# An antibody Fv against a sigma-70 region 4 protein

A histidine on one of the target's helices sat at the centre of this site, surrounded by aliphatic and charged side chains from the antibody's heavy chain. The target was an RNA polymerase sigma-70 region 4 domain-containing protein from Catenulispora.

Target sequence: MTERGAFREKFDALDAAMRATLVFRYREGLPLAHVAQLVEADVERLGPRIERALAGLGCGEEALRQRLDELRDDPGLSSFALITVVRAERRRRRFRLGGLVWRRA

Starting Fv: VH: QVQLVQSGAEVKKPGASVKVSCKASGYTFEVVIDEWVRQAPRQGLEWMGEIIQILGSIRLNQKFKDRVTMTRDTSTSTVYMELSSLRSEDTAVYYCARSIFRYGMQYWGQGTLVTVSS VL: DIVMTQTPLSLSVTPGQPASISCRSSQSLLQSAGNTQLYWYLHKPGQPPQLLIYEVSKRFSGVPDRFSGSGSGTDFTLKISRVEAEDVGVYYCMQSYSRTNTFGGGTKVEIK

Predicted structure:
């Protein structure tokens, strides 16, 4: 397995919110408050979660940015594709948590 | 290469509303933030709010949240800022700007002077 | 909101001489993963503002290398190594760390 392939497997194993977080923060350079809004996360807790994800990936922030830049043409890692998956996952999570009292917003 | 063209100058009386438009042309980027910034006479720049275009989500400076509405028309690539209950201190040049991620507000409209006087 | 305080309020500079502008935030901007969202804008007379510096120290495309940004935490600096006539205007720092973007009060740069 190439080092690029090993990175991609680890990245793909992250949950959808974290994959989008890393792309928006490091590839696109969005301020963390905007990233938190896009992925429906608590901005105050997002930093520590990012640190854990970087440790799991085994790379630093600049290396991550460079690797994500190299993947810019991947259709599954477009900003729109990432948001779509995050929103679908959040709906499923809210649906399961709200079980018997689900409401459309 | 993005260009932002704003609607023309407005003169309003206190208590009225004003709606400023900002039409974008040029390249479309995946994640774009459209910003509104104003400058009153002899004062600095003041951020009013923004639209994060990929979701249409809006963030507002709390100073204005009860008086400002930001909307968009995606078919015409136009964003709007409407400020209601105008006061004389709302006299300012209003700018739209476009932020492309890490770079900040790199494209700016020409500015729209709004004058509020009785 | 994070208050951004700029000093000095104005500078009068002999052409070719350096200029230095300070920006201080009311709280640390370090707390985020990734680079600090601290920007510098120039507002020239008769023009809209223009972006000079992003992420504390990175020059935007087309910005001359006589402009440099530095700093961390609460203290940030913009330097112009040799001021030229075209550099006249009001300089603003801005943070995008919090829920509300805020500008500094501005520093006017003039040529003697």
């Amino acid at each position: 397995m190439t080092e690029r392939g090993a990175f991609r497997e680890k990245f793909d194993a992250l949950d959808a919110a974290m994959r989008a977080t890393l792309v928006f923060r490091y590839r696109e350079g969005l301020p963390l408050a905007h990233v938190a809004q896009l992925v429906e996360a608590d901005v105050e807790r997002l930093g520590p979660r990012i640190e854990r994800a970087l440790a799991g990936l085994g790379c630093g922030e600049e290396a991550l940015r460079q690797r994500l830049d190299e993947l810019r043409d991947d259709p599954g890692l477009s900003s729109f594709a990432l948001i779509t998956v995050v929103r679908a996952e959040r709906r499923r999570r809210r649906f399961r948590l709200g079980g018997l009292v689900w409401r459309r917003a | 290469q993005v260009q932002l063209v704003q609607s023309g100058a407005e003169v309003k009386k206190p208590g009225a509303s004003v709606k400023v438009s900002c039409k974008a042309s040029g390249y479309t980027f995946e994640v774009v933030i459209d910003e509104w910034v104003r400058q009153a006479p002899r004062q600095g720049l003041e951020w009013m709010g923004e639209i994060i275009q990929i979701l249409g989500s809006i963030r507002l400076n709390q100073k204005f949240k009860d008086r400002v509405t930001m909307t968009r028309d995606t078919s015409t690539s136009t964003v709007y800022m409407e400020l209601s209950s105008l006061r004389s201190e709302d006299t300012a040049v209003y700018y739209c700007a476009r932020s492309i991620f890490r770079y900040g507000m790199q494209y700016w409209g020409q500015g729209t002077l709004v004058t509020v006087s009785s | 909101d994070i208050v951004m305080t700029q000093t000095p309020l104005s500078l009068s500079v002999t052409p070719g001489q350096p200029a230095s502008i300070s920006c201080r935030s009311s709280q640390s901007l370090l707390q985020s993963a990734g680079n600090t969202q601290l920007y510098w804008y120039l507002h020239k007379p008769g023009q809209p503002p223009q972006l000079l510096i992003y992420e504390v120290s990175k020059r935007f495309s087309g910005v001359p290398d006589r402009f440099s940004g530095s700093g961390s935490g609460t203290d940030f600096t913009l330097k112009i190594s040799r001021v030229e006539a075209e550099d006249v205007g009001v300089y603003y720092c801005m943070q995008s760390y919090s829920r509300t973007n805020t500008f500094g009060g501005g520093t006017k740069v003039e040529i003697k």

Numbering is sequential along each chain, not by an antibody scheme. All structures and outcomes were computed, with a predicted interface rather than an assay deciding each verdict.

## CDR-H2 and CDR-L1

In round 1, heavy-chain I52W/S57P was predicted to impair binding. The isoleucine had packed against the central histidine, target H34, while the serine grazed target Q37. The variant could not be placed reliably, so crowding by tryptophan or loop distortion by proline remained conjecture.

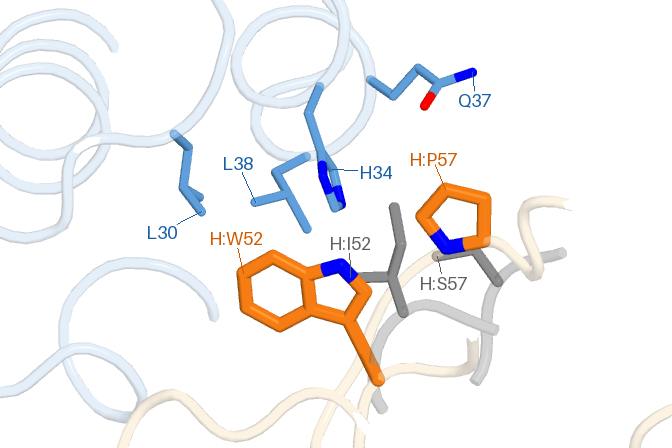
Heavy-chain I52W/S57P near target H34, Q37 and L38, with old side chains gray, new ones orange and target residues blue. In every panel, a dashed line is a polar contact in that particular model; only those that persist from model to model count as bonds in the text.

Light-chain A33T/Q37Y, in round 2, was expected to reduce affinity. The alanine had rested on target I50, its backbone hydrogen-bonded to target R25, and the glutamine had lain against target P31. Both replacements added bulk, but no dependable pose showed whether that mattered. The start remained the working design.

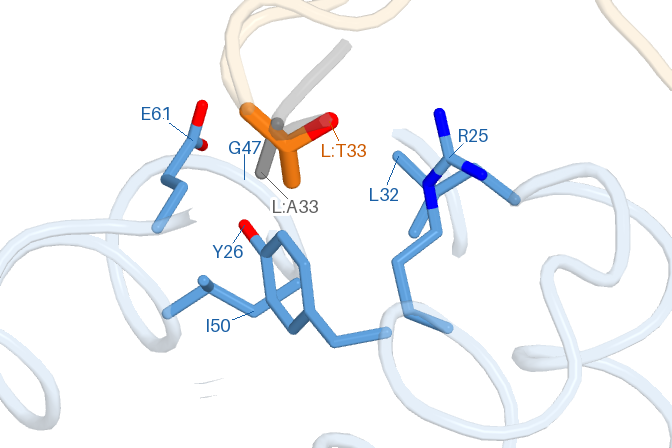
Light-chain A33T, laid onto the earlier design's pose, near target R25, G47 and I50.

## The CDR3 loops and heavy-chain position 54

Round 3 combined heavy-chain I54P/R102K with light-chain S96D and was predicted to improve binding greatly. The aspartate exchanged serine's packing on target P31 for a hydrogen bond to target H34, a natural partner for a carboxylate. The lysine only brushed target G29, giving up arginine's bond to the target Y26 backbone but also its unfavorable closeness to target R65. Proline lost the packing on target S79 and I83.

Elsewhere, heavy-chain I52 gained packing on target Q37 and L38, while CDR-L1 lost some backbone bonds. The new hydrogen bond or reduced repulsion may have outweighed the losses, though no replacement was isolated. All three entered the working design.

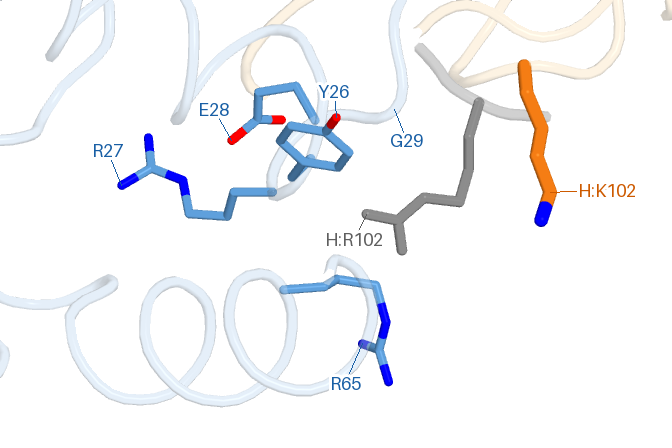
Heavy-chain R102K beside target Y26, G29 and R65.

Heavy-chain P54I/G104L, in round 4, was expected to enhance affinity. Where proline had made no lasting contact, the restored isoleucine met the hydrophobic target residues F80 and I83. Leucine reached just to target P31 and H34, which glycine had not engaged. Heavy-chain E30 gained a bond to the target F80 backbone, although light-chain D96 lost its bond to target H34. Added nonpolar contact plausibly helped, and both replacements were carried forward.

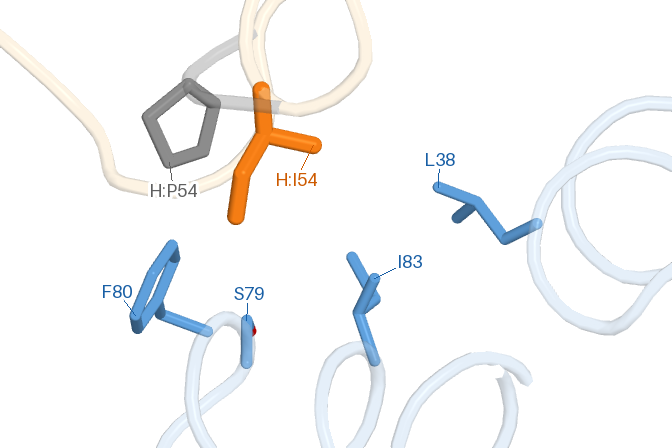
Heavy-chain P54I beside target S79, F80 and I83.

## Around target S79, R25 and P31

For round 5, heavy-chain E30Y/E50Q with light-chain Y39I was predicted to impair binding severely. Heavy-chain E30 had hydrogen-bonded to target S79 and the backbone there and at target F80; heavy-chain E50 had bonded to target H34. The light-chain tyrosine had only skimmed target P31. Removing the carboxylates may have undone polar anchors, but the modelled complex was too uncertain to tell.

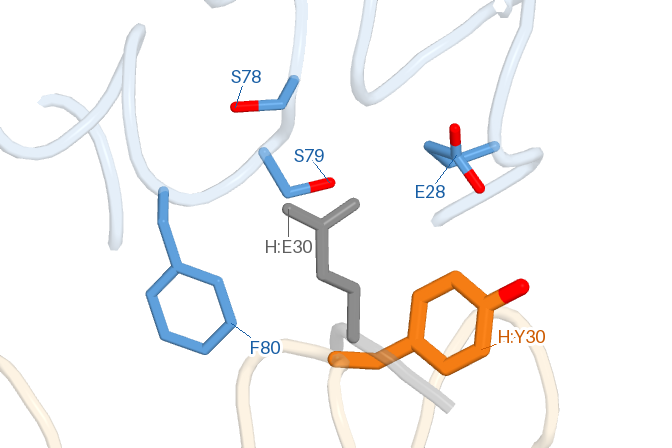
Heavy-chain E30Y near target S78, S79 and F80.

Round 6 joined heavy-chain K102N to light-chain A33Y/D96Y and was expected to reduce affinity sharply. The lysine and aspartate had made only glancing contacts, whereas the alanine fitted against target G47 and I50. A tyrosine might not fit that space, although no trustworthy pose supported the inference.

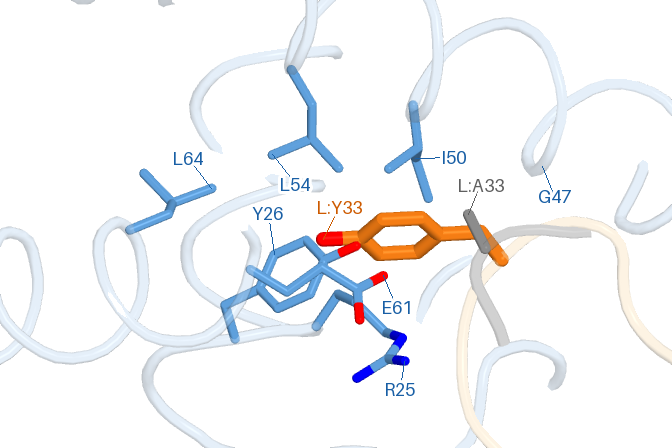
Light-chain A33Y, laid onto the earlier design's pose, near target R25, G47 and I50.

Light-chain Y39Q/Y97D, in round 7, was predicted to impair binding. The first tyrosine had lightly touched target P31, and the second target A33, V43 and E44; neither replacement held a steady contact. The pose shifted, with heavy-chain V31 settling on target S79, F80 and I83 as heavy-chain E30 lost its hold on target S79. The rings may have helped orient the Fv.

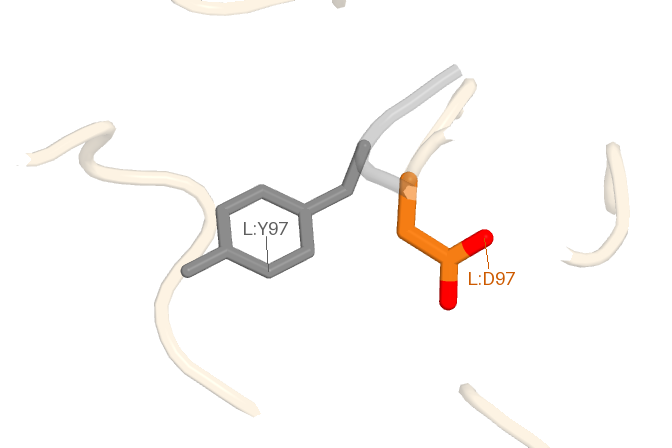
Light-chain Y97D, with the old binder laid onto the new pose and no target residue close enough to draw.

In round 8, heavy-chain E30N with light-chain G34Y was expected to reduce affinity greatly. Where glycine had hardly met the target, tyrosine packed on target R25 and L30 through L32, and bonded to the backbone of target G29 and L30. Asparagine, however, lost glutamate's hydrogen bonds at target S79 and F80. That loss may have dominated, or CDR-L1 may have needed glycine's flexibility. New contacts alone did not make a better design.

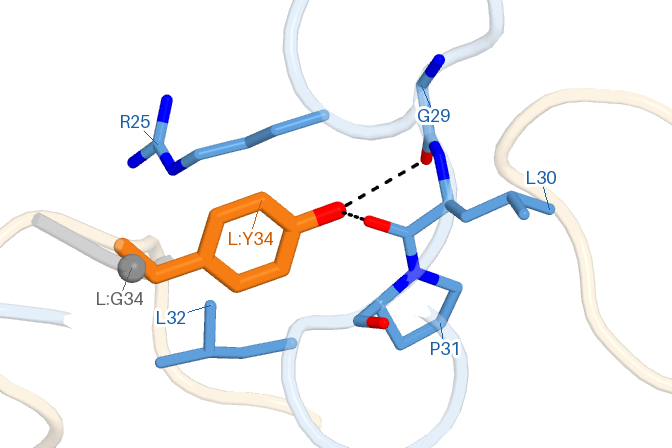
Light-chain G34Y beside target R25, G29, L30, P31 and L32.

Round 9, light-chain Y39R/Y97F, was predicted to impair binding badly. Arginine still grazed target P31, and phenylalanine kept faint contact with target A33 and V43 but not E44. Heavy-chain E30 lost its bond to target F80 and approached the like-charged target E28, while light-chain D96 regained its bond to target H34. These modest changes did not explain so large an effect.

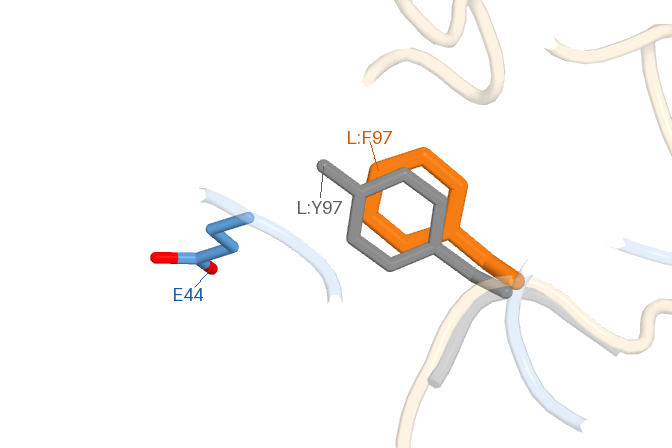
Light-chain Y97F near target E44.

## The patch around target L38 and I83

Heavy-chain I54L/F101P with light-chain D96Q, in round 10, left predicted affinity about the same. Leucine kept target I83 and traded target F80 for F24, L38 and S79. Proline packed on target G29 and L30, which phenylalanine had only brushed, and glutamine turned aspartate's faint contact with target H34 into a hydrogen bond. Heavy-chain E30 gained salt bridges to target R27 and R72, but neared target E28 and lost its bond to target F80. Gains and losses apparently cancelled, and the working design stood.

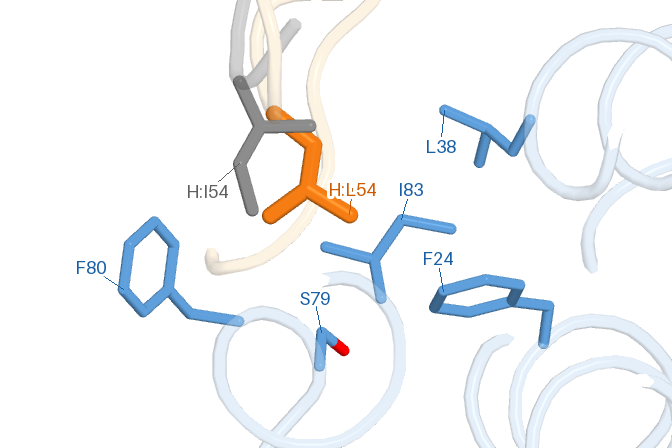
Heavy-chain I54L among target F24, L38, S79, F80 and I83.

Round 11 paired heavy-chain L55G with light-chain G34R/Y97T, a set expected to reduce affinity steeply. Leucine had packed against target L38 and R87; glycine offered only a backbone bond to the latter. The new arginine found no stable partner, threonine merely grazed target V43, and CDR-L1 lost its bonds to target R25 and E51. Either the lost packing or the loosened light-chain loop could have been responsible.

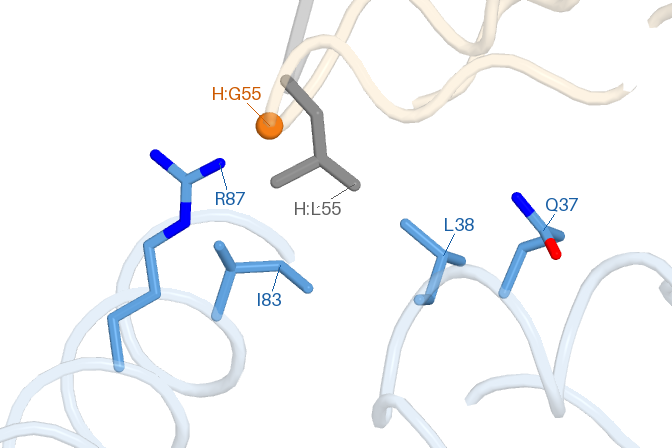
Heavy-chain L55G near target L38, I83 and R87.

## Target H34 and Q37, and the helix bearing E51

In round 12, heavy-chain E50L/I52Q with light-chain S32F was predicted to impair binding strongly. Leucine could not reproduce glutamate's hydrogen bond to target H34, and glutamine packed on target L38 where isoleucine had met target Q37. Phenylalanine covered target G47, P48 and E51 but forfeited serine's bond to that glutamate. Nonpolar side chains seemed poor substitutes beside these polar partners.

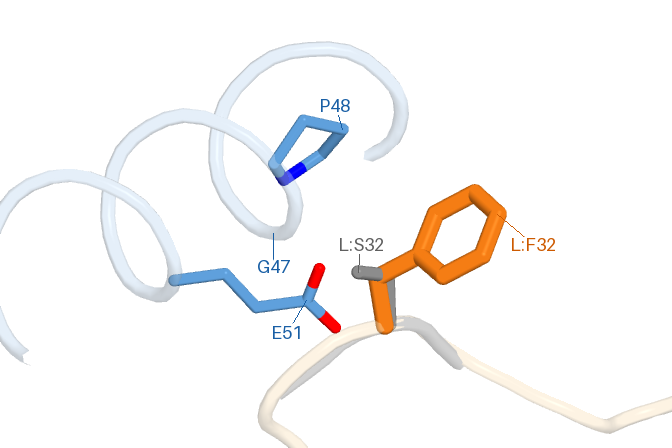
Light-chain S32F beside target G47, P48 and E51.

Heavy-chain S57R with light-chain S32G, in round 13, was expected to reduce affinity. The heavy-chain serine had bonded to target Q37; arginine reached that residue's backbone but brought positive charge near target R87. Glycine lacked the hydroxyl that had engaged target E51, and neighboring light-chain A33 lost its contacts with target R25 and G47. A new salt bridge from light-chain E55 to target R25 apparently did not compensate.

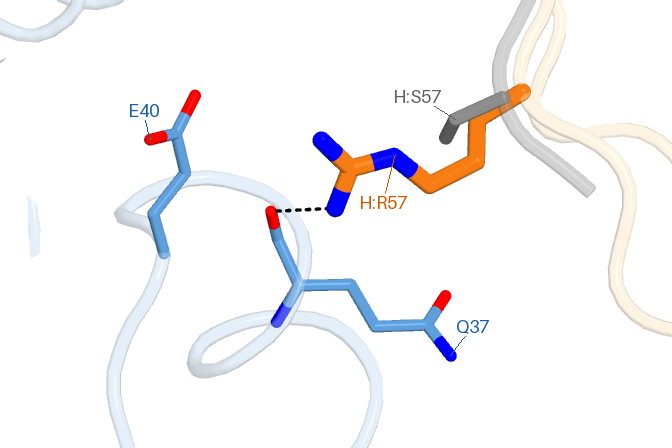
Heavy-chain S57R near target Q37 and E40.

Round 14, heavy-chain E50R/S57G with light-chain N35L, was predicted to impair binding severely. The glutamate and serine had bonded to target H34 and Q37 respectively, while the asparagine scarcely reached target R25. Charge reversal beside the histidine was a plausible cause, but no reliable arrangement emerged.

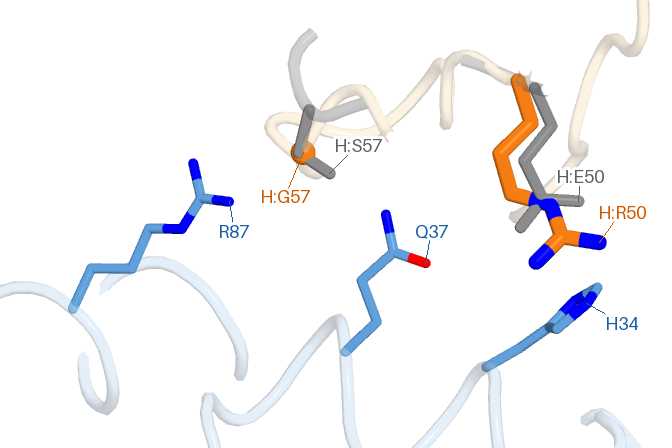
Heavy-chain E50R/S57G near target H34, Q37 and R87.

With heavy-chain I33H/R59N and light-chain Y39V, round 15 was expected to reduce affinity greatly. The isoleucine had packed on target H34, the arginine had bonded to it while lying against target Q37, and the tyrosine had skimmed target P31. Disturbing the histidine's surroundings may have been costly, though the new contacts could not be modelled with confidence.

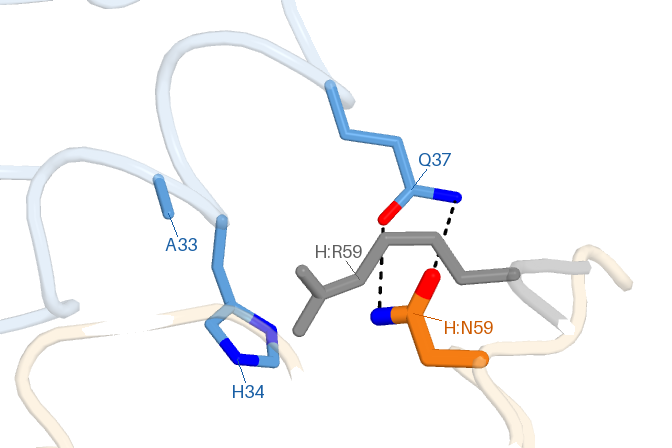
Heavy-chain R59N near target A33, H34 and Q37.

In round 16, heavy-chain E30D with light-chain A33V was predicted to impair binding sharply. Aspartate kept the charge and the packing on target S79 but lost the hydrogen bonds, suggesting that reach mattered. Valine packed on target I50 and E51 without alanine's backbone bond to target R25, and light-chain S32 lost its bond to target E51. Even conservative replacements could spoil the modelled geometry.

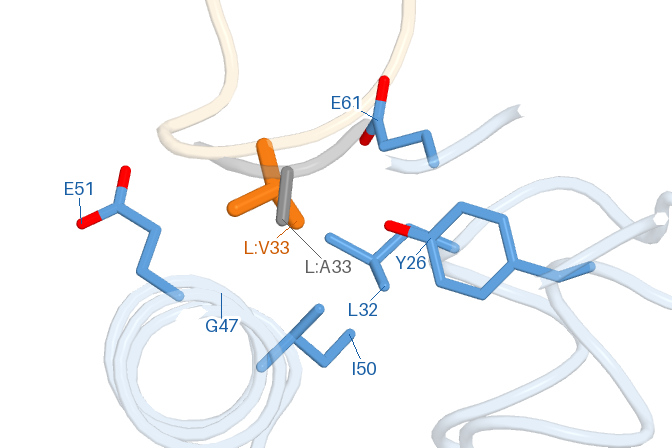
Light-chain A33V beside target G47, I50 and E51.

## The whole interface

The best design was the working design from round 4, carrying heavy-chain R102K/G104L and light-chain S96D. Its interface was confidently modelled, and it was predicted to bind far better than the start.

Final Fv: VH: QVQLVQSGAEVKKPGASVKVSCKASGYTFEVVIDEWVRQAPRQGLEWMGEIIQILGSIRLNQKFKDRVTMTRDTSTSTVYMELSSLRSEDTAVYYCARSIFKYLMQYWGQGTLVTVSS VL: DIVMTQTPLSLSVTPGQPASISCRSSQSLLQSAGNTQLYWYLHKPGQPPQLLIYEVSKRFSGVPDRFSGSGSGTDFTLKISRVEAEDVGVYYCMQDYSRTNTFGGGTKVEIK

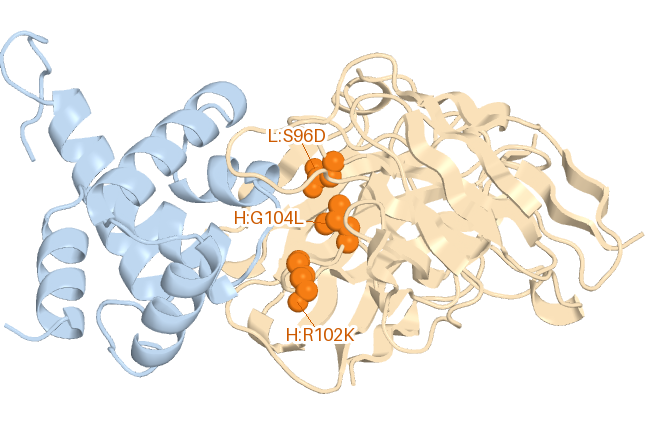
The final complex, with the target pale blue, the binder pale orange and side chains that differ from the start as orange spheres.

The predictions favored surrounding target H34 and Q37 with hydrogen-bonding side chains at heavy-chain E50, S57 and R59, backed by aliphatic heavy-chain I33 and I52. They favored glutamate's reach at heavy-chain position 30 for target S79 and F80, and hydrophobic side chains at heavy-chain 54 and 55 for the patch around target L38 and I83. Small light-chain residues S32, A33 and G34 suited the surface formed by target R25, G47, I50 and E51.

The predictions disfavored enlarging that light-chain stretch, removing the histidine's polar partners, and replacing light-chain Y39 or Y97 despite their faint contacts. Because every round changed several residues, each of these preferences remained an inference from combinations.